The target was an HTH hxlR-type domain-containing protein from an unclassified Haladaptatus.

Target sequence: MFDFFGKSHMMMLGGMFAKSQSPWRFNEIRDETELSQTTLSTRLTELVEENLIVRRSYDEIPPRVEYEATQKLRNFGPIFKDLLAWWQEID

Starting minibinder: SRAELRRTLELLLIVFKGFSMYAEEYEYVKRLLRALENASDEEEREIEREVRDIVRDLLFDFMGFPDDETEEERRRRRERRRRRRNQ

The two are predicted to dock like this:
């Protein structure tokens, strides 16, 4: 049950990144999802480790850090489209 | 059809393999796919019901759909049922 809830957050974030054409900053993600700072940091680390998003740090003052979907994550889009089509066809 | 159900199970394997936190779901879907290979028609319907629930939960989490159906989803399901009855 708690594992399912944690997986739901990961899948929600995955969907958000896969649908976005532009990168996200940490605070933008936190505002959009209403996750705590600790929870969001953990989930983003997990997504980076899974190669589903990439973290980019830009040499600016102050440093800009952004997160963006990888091609691996974007490749799931057509699969989810096919799953949706199948699910909508059955009773 | 059985072929469509098999393809759907294969797509689920790709997704769950791609998200390693779904290792248990990956193994479960592998078992369903093996069971489908020689399933009776009744067993196939049971597998399809299970797969429907798995796909629903995955889509709702990924796409942001609520646990309850939207009005548009309800309308589309009604249309599919009509088409199937007319076949």
């Amino acid at each position: 049950m708690f594992d399912f809830f944690g997986k739901s957050h990961m899948m929600m974030l995955g969907g958000m990144f896969a649908k976005s054409q532009s990168p996200w900053r940490f605070n933008e993600i936190r505002d959009e999802t209403e996750l705590s700072q600790t929870t969001l940091s953990t989930r983003l680390t997990e997504l980076v480790e899974e190669n589903l998003i990439v973290r980019r740090s830009y040499d600016e003052i102050p440093p800009r850090v952004e997160y963006e979907a990888t091609q691996k994550l974007r490749n799931f889009g057509p699969i989810f489209k096919d799953l949706l089509a199948w699910w909508q066809e059955i009773d | 059809s059985r072929a469509e159900l098999r393809r759907t199970l294969e797509l689920l394997l790709i997704v769950f393999k791609g998200f390693s936190m779904y290792a248990e779901e990956y193994e479960y879907v592998k078992r369903l796919l093996r069971a489908l290979e020689n399933a009776s028609d009744e067993e196939e319907r049971e597998i399809e019901r299970e797969v429907r629930d798995i796909v629903r939960d995955l889509l709702f989490d990924f796409m942001g759909f609520p646990d309850d159906e939207t009005e548009e989803e309800r309308r589309r399901r009604r249309e599919r049922r009509r088409r199937r009855r007319n076949q």

All structures and outcomes here were computed, and no affinity was measured.

Trial 1. With T8V/E25V, the modelled complex seemed more tightly bound. In helix 1, V8 gave up threonine's hydrogen bond to target W86 but still rested against it. In helix 2, V25 reached target F4, where glutamate had made no steady contact. Nonpolar side chains plausibly suited these aromatic partners, though neither mutation was tested alone. Both were carried forward.

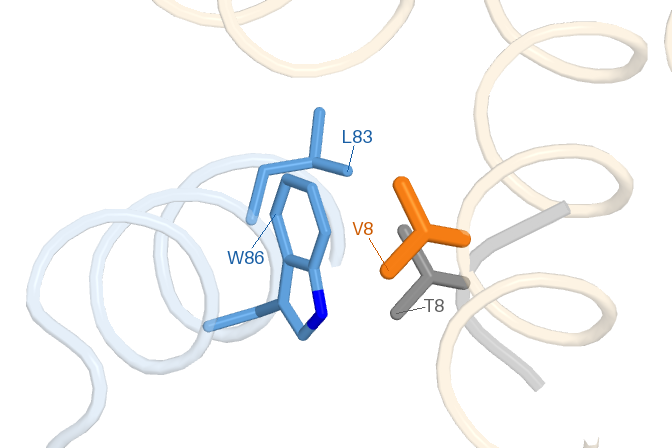
T8V near target L83 and W86, with the old side chain gray, the new one orange and target residues blue. Here and below, any dashes link polar atoms that lie close in one sampled model; the text counts only contacts that most of the models share.

Trial 2. L12N/F19M/F65H was expected to weaken the complex greatly. Binder L12 had touched target L83, F19 had sat among target M11, L52, L73 and F76, and loop residue F65 had met target L84. The variant could not be placed reliably, perhaps because three hydrophobic contacts were disturbed at once.

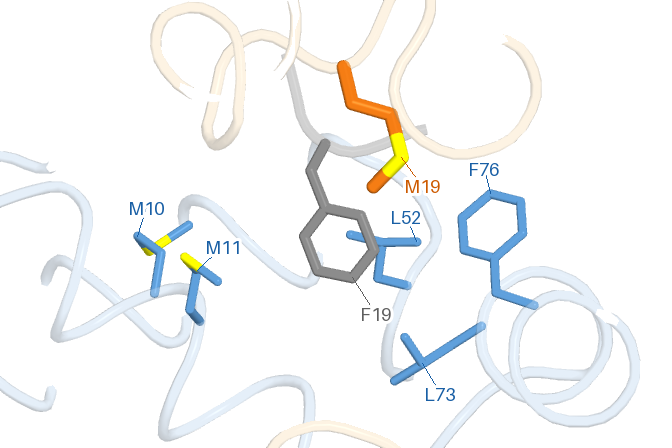
F19M with target M10, M11, L52, L73 and F76.

Trial 3. What M21L/R52L did was sharply reduce predicted binding. Binder loop residue M21 had lain against target M10, while R52 in helix 3 had touched target W86 and hydrogen-bonded to the backbone of W87. A leucine side chain cannot make that bond, but with no trustworthy pose the cause stayed uncertain.

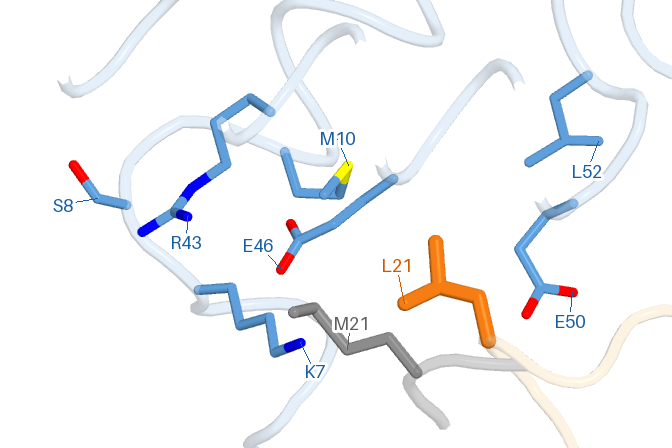
M21L with target K7, S8, M10, R43, E46, E50 and L52.

Trial 4. In a word, the prediction for S20Y/F65Y/R85K was worse. Binder loop residue 20 traded its hydrogen bond to target E50 for packing, and Y65 lost target L84. In helix 4, K85 picked up target F2, which apparently did not compensate.

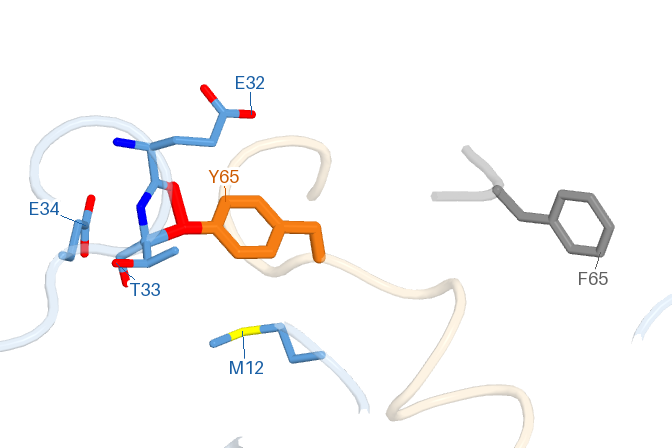
F65Y with target M12, E32, T33 and E34, the old binder overlaid on the new pose.

Trial 5. The D57F/R81I variant was predicted to be a much weaker binder than the best design so far. In helix 3, D57 had only grazed target F5, whereas F57 engaged F4, F5 and M11. Binder I81 lost arginine's faint contact with target F2. The pose moved, and binder F19 and Y22 lost contacts with target M11, so the new ring may have displaced existing packing.

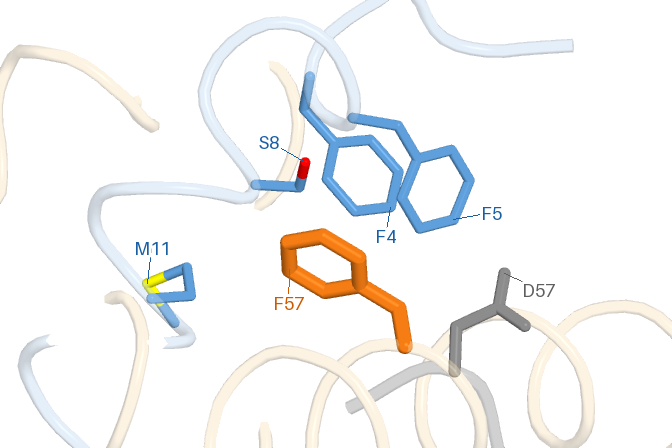
D57F with target F4, F5, S8 and M11.

Trial 6. One would expect V25M/V55F/F65Y to bind far more weakly than the best design so far. Binder M25 lost target F4, and Y65 again lost target L84. In helix 3, F55 gained target F80 and L84 but left W86. The binder shifted, suggesting that a ring was too bulky for valine's place.

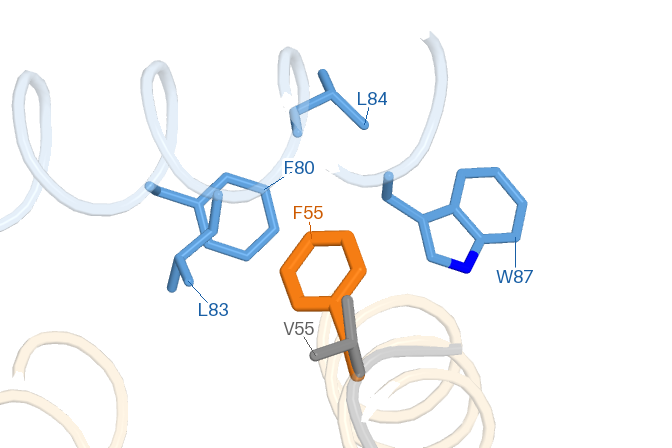
V55F with target F80, L83, L84 and W87, the old binder superposed on the new pose.

Trial 7. With F16Y/L58Y/R78M, the predicted complex seemed much more loosely bound. Binder Y16 lost target F4, Y58 exchanged target M11 for L83, and uncharged M78 could not keep the salt bridge to target D3. The pose changed too, breaking the hydrogen bond from binder S20 to target E50.

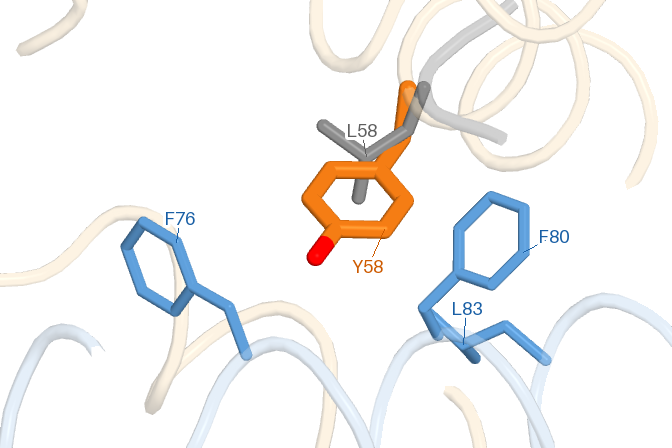
L58Y with target F76, F80 and L83, the old binder laid onto the new pose.

Trial 8. V25E/I54V/F62M was expected to weaken the complex. Binder E25 swapped packing on target F4 for a salt bridge with K7, and V54 lost a marginal contact with target F4. In helix 3, F62 had spanned target M11, G14, G15, A18, L73 and F80, but M62 kept only F80. Glycines leave a shallow surface on a helix, which a flat ring probably covered better.

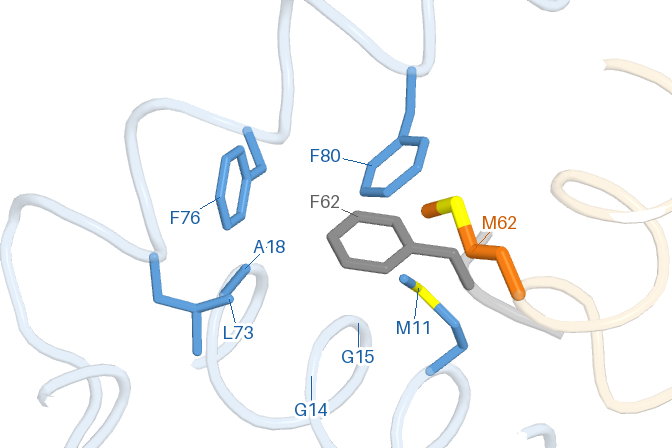
F62M with target M11, G14, G15, A18, L73, F76 and F80.

Trial 9. What L58M/R85L did was reduce modelled binding. Binder M58 kept leucine's partners, target M11 and F80, and L85 lost only a faint contact with target M1. Yet the pose shifted, taking binder L11 off target I79 and L83. The local contacts did not explain that movement.

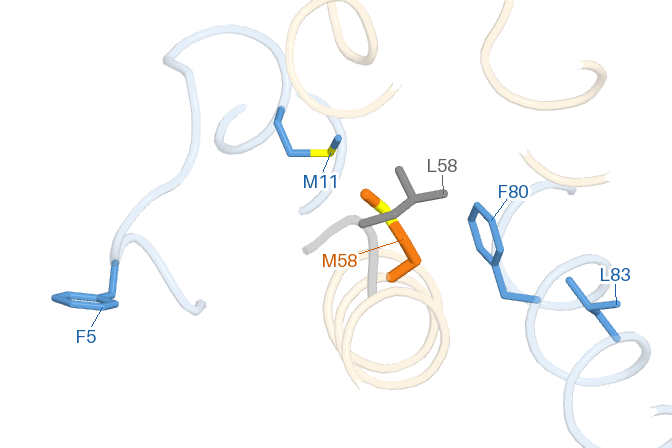
L58M with target F5, M11, F80 and L83.

Trial 10. The forecast for V15L/E24I/D57Y, summed up, was far worse. In helix 1, L15 added target F76 to valine's contact with F80. Binder position 24 stayed off the interface, and Y57 reached target F2. As in trial 5, a ring at 57 came with a shifted pose, and binder F19 lost target M11.

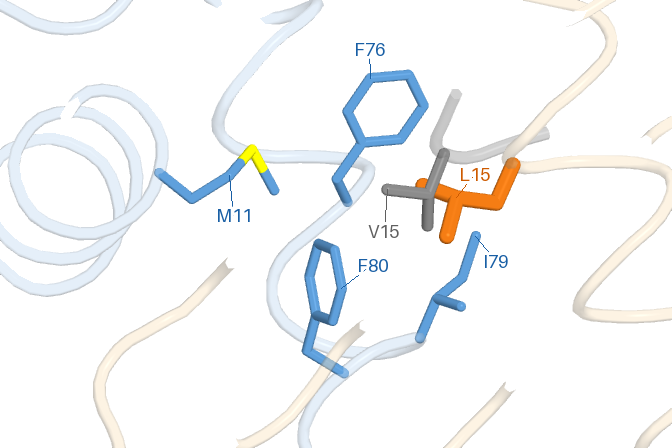
V15L with target M11, F76, I79 and F80.

Trial 11. The F16M/R85Y variant was computed to be a much weaker binder than the best design so far. Neither new side chain held the target steadily, and binder Y22 lost target M10 and M11. Both replacements of binder F16 had now lost target F4, hinting that phenylalanine fitted this helix 1 position better.

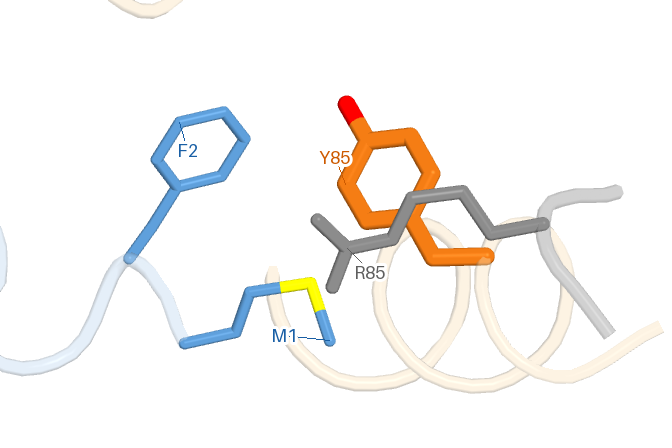
R85Y with target M1 and F2, the old binder overlaid on the new pose.

Trial 12. One would expect Y22D/R56Q/F62Y to bind more tightly than the best design so far. Binder loop residue 22 gave up its packing on target M10 and M11 and its backbone hydrogen bond, leaving aspartate just brushing target F5 and K7. Q56 kept target W87, and Y62 kept a ring over target G14, G15 and F80, though it touched fewer residues. Binder V15 gained target M11 and binder M21 moved onto target K7. This repacking may have helped, but no single mutation could be credited. All three were carried forward.

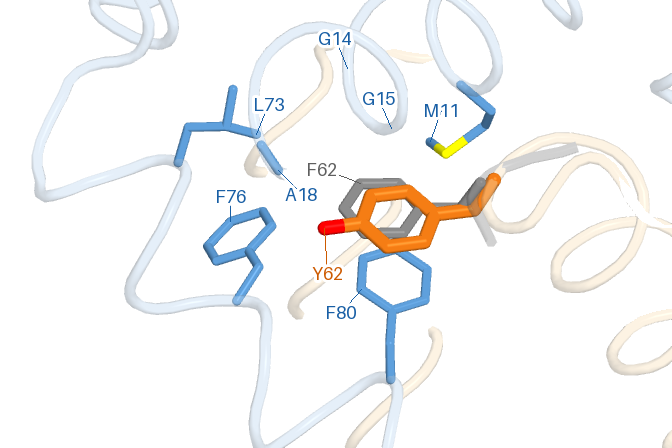
F62Y with target M11, G14, G15, A18, L73, F76 and F80.

Trial 13. With K17Q/M63I/E71M, the modelled complex seemed about as tightly bound. Binder positions 17 and 71 had no steady partner before or after. I63 lost target L84 but kept the hydrogen bond to target K19, which used the binder's backbone and so needed no particular side chain. The mutations were not kept.

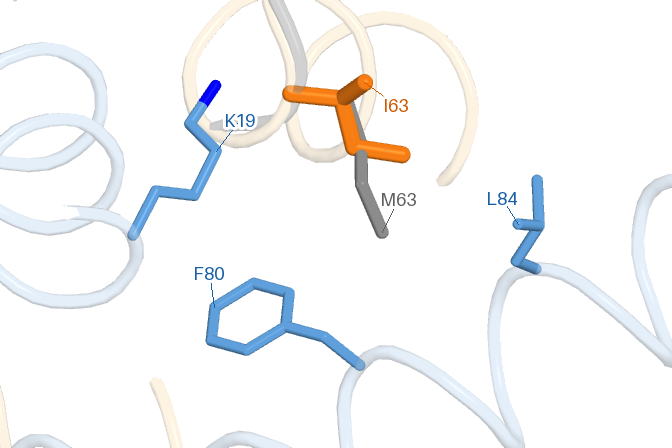
M63I with target K19, F80 and L84.

Trial 14. R7K/I14L/R75K was expected to leave the complex's strength essentially unchanged. In helix 1, K7 lost arginine's salt bridge to target D82, while L14 sat more firmly on target I79. Binder position 75 stayed out of contact. The effects were either small or offsetting, and the best design so far stood.

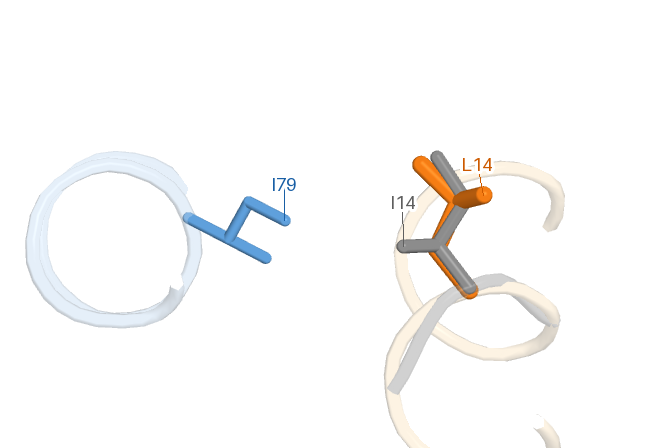
I14L with target I79.

Trial 15. What F19Y/L59M/F65Y did was lower predicted binding. Binder Y19 gained target M10 and F80 but lost L73, M59 exchanged target W87 for F80, and Y65 had no steady partner. A hydroxyl may have been unwelcome in the hydrophobic site around binder residue 19, although F65Y had also appeared in two earlier setbacks.

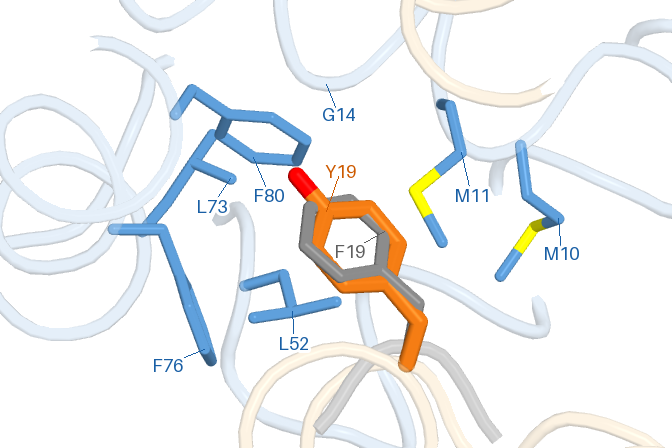
F19Y with target M10, M11, G14, L52, L73, F76 and F80.

Trial 16. In a word, the prediction for R7S/D22E/E71L was neutral. Binder E22 still only skimmed the target, and L71 made no steady contact. Binder S7 dropped the salt bridge to target D82, while another formed between binder R82 and target D3. These mutations were not kept either.

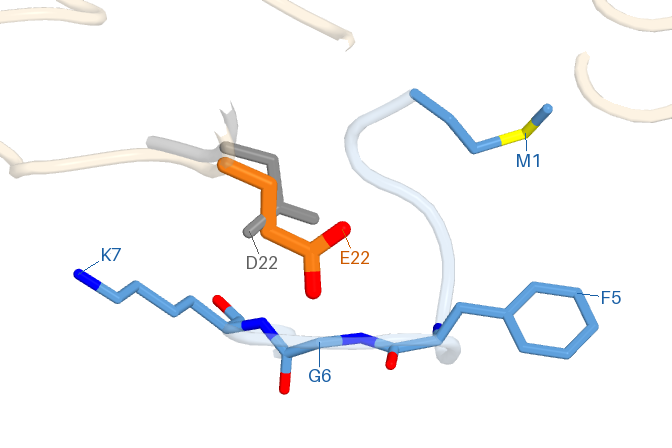
D22E with target M1, F5, G6 and K7.

The best design overall came from trial 12. It carried T8V/Y22D/E25V/R56Q/F62Y and was predicted to bind far better than the start, with a confidently modelled interface.

Final sequence: SRAELRRVLELLLIVFKGFSMDAEVYEYVKRLLRALENASDEEEREIEREVRDIVQDLLFDYMGFPDDETEEERRRRRERRRRRRNQ

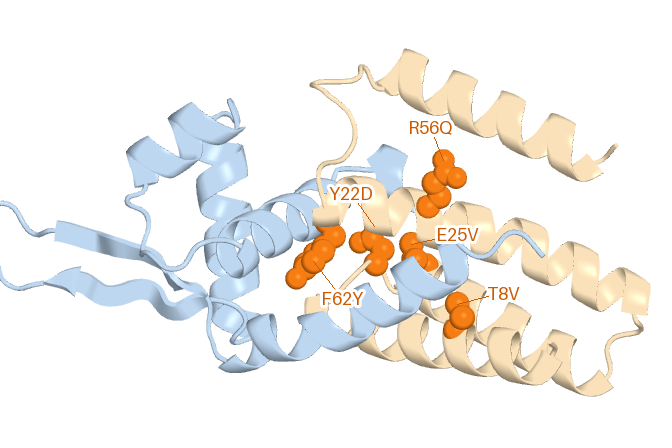
The final complex, with the target pale blue, the binder pale orange and side chains that differ from the start as orange spheres.

The predictions favored a largely hydrophobic interface built from binder helices 1 and 3. Aliphatic side chains at binder positions 5, 8, 11, 15, 51, 55, 58 and 59 covered target M11, I79, F80, L83, L84, W86 and W87. Phenylalanine at binder 19 suited the site formed by target M11, L52, L73 and F76, and an aromatic ring at binder 62 suited target G14 and G15. Around this core, the best design had valine at 25 against target F2, methionine at 21 against target K7 and M11, and hydrogen bonds from binder S20 to target E50 and from binder R52 to the target backbone near W86. The salt bridge from binder R7 appeared dispensable, and binder positions 17, 63, 71 and 75 tolerated the changes tried.

The predictions disfavored variants with rings at binder 55, 57 or 58, all of which shifted the pose, and variants that replaced binder F16, F19, F65 or R85. Because mutations always came in groups, these preferences remained inferences. Extra contacts at one position often came with a worse prediction when packing elsewhere was lost.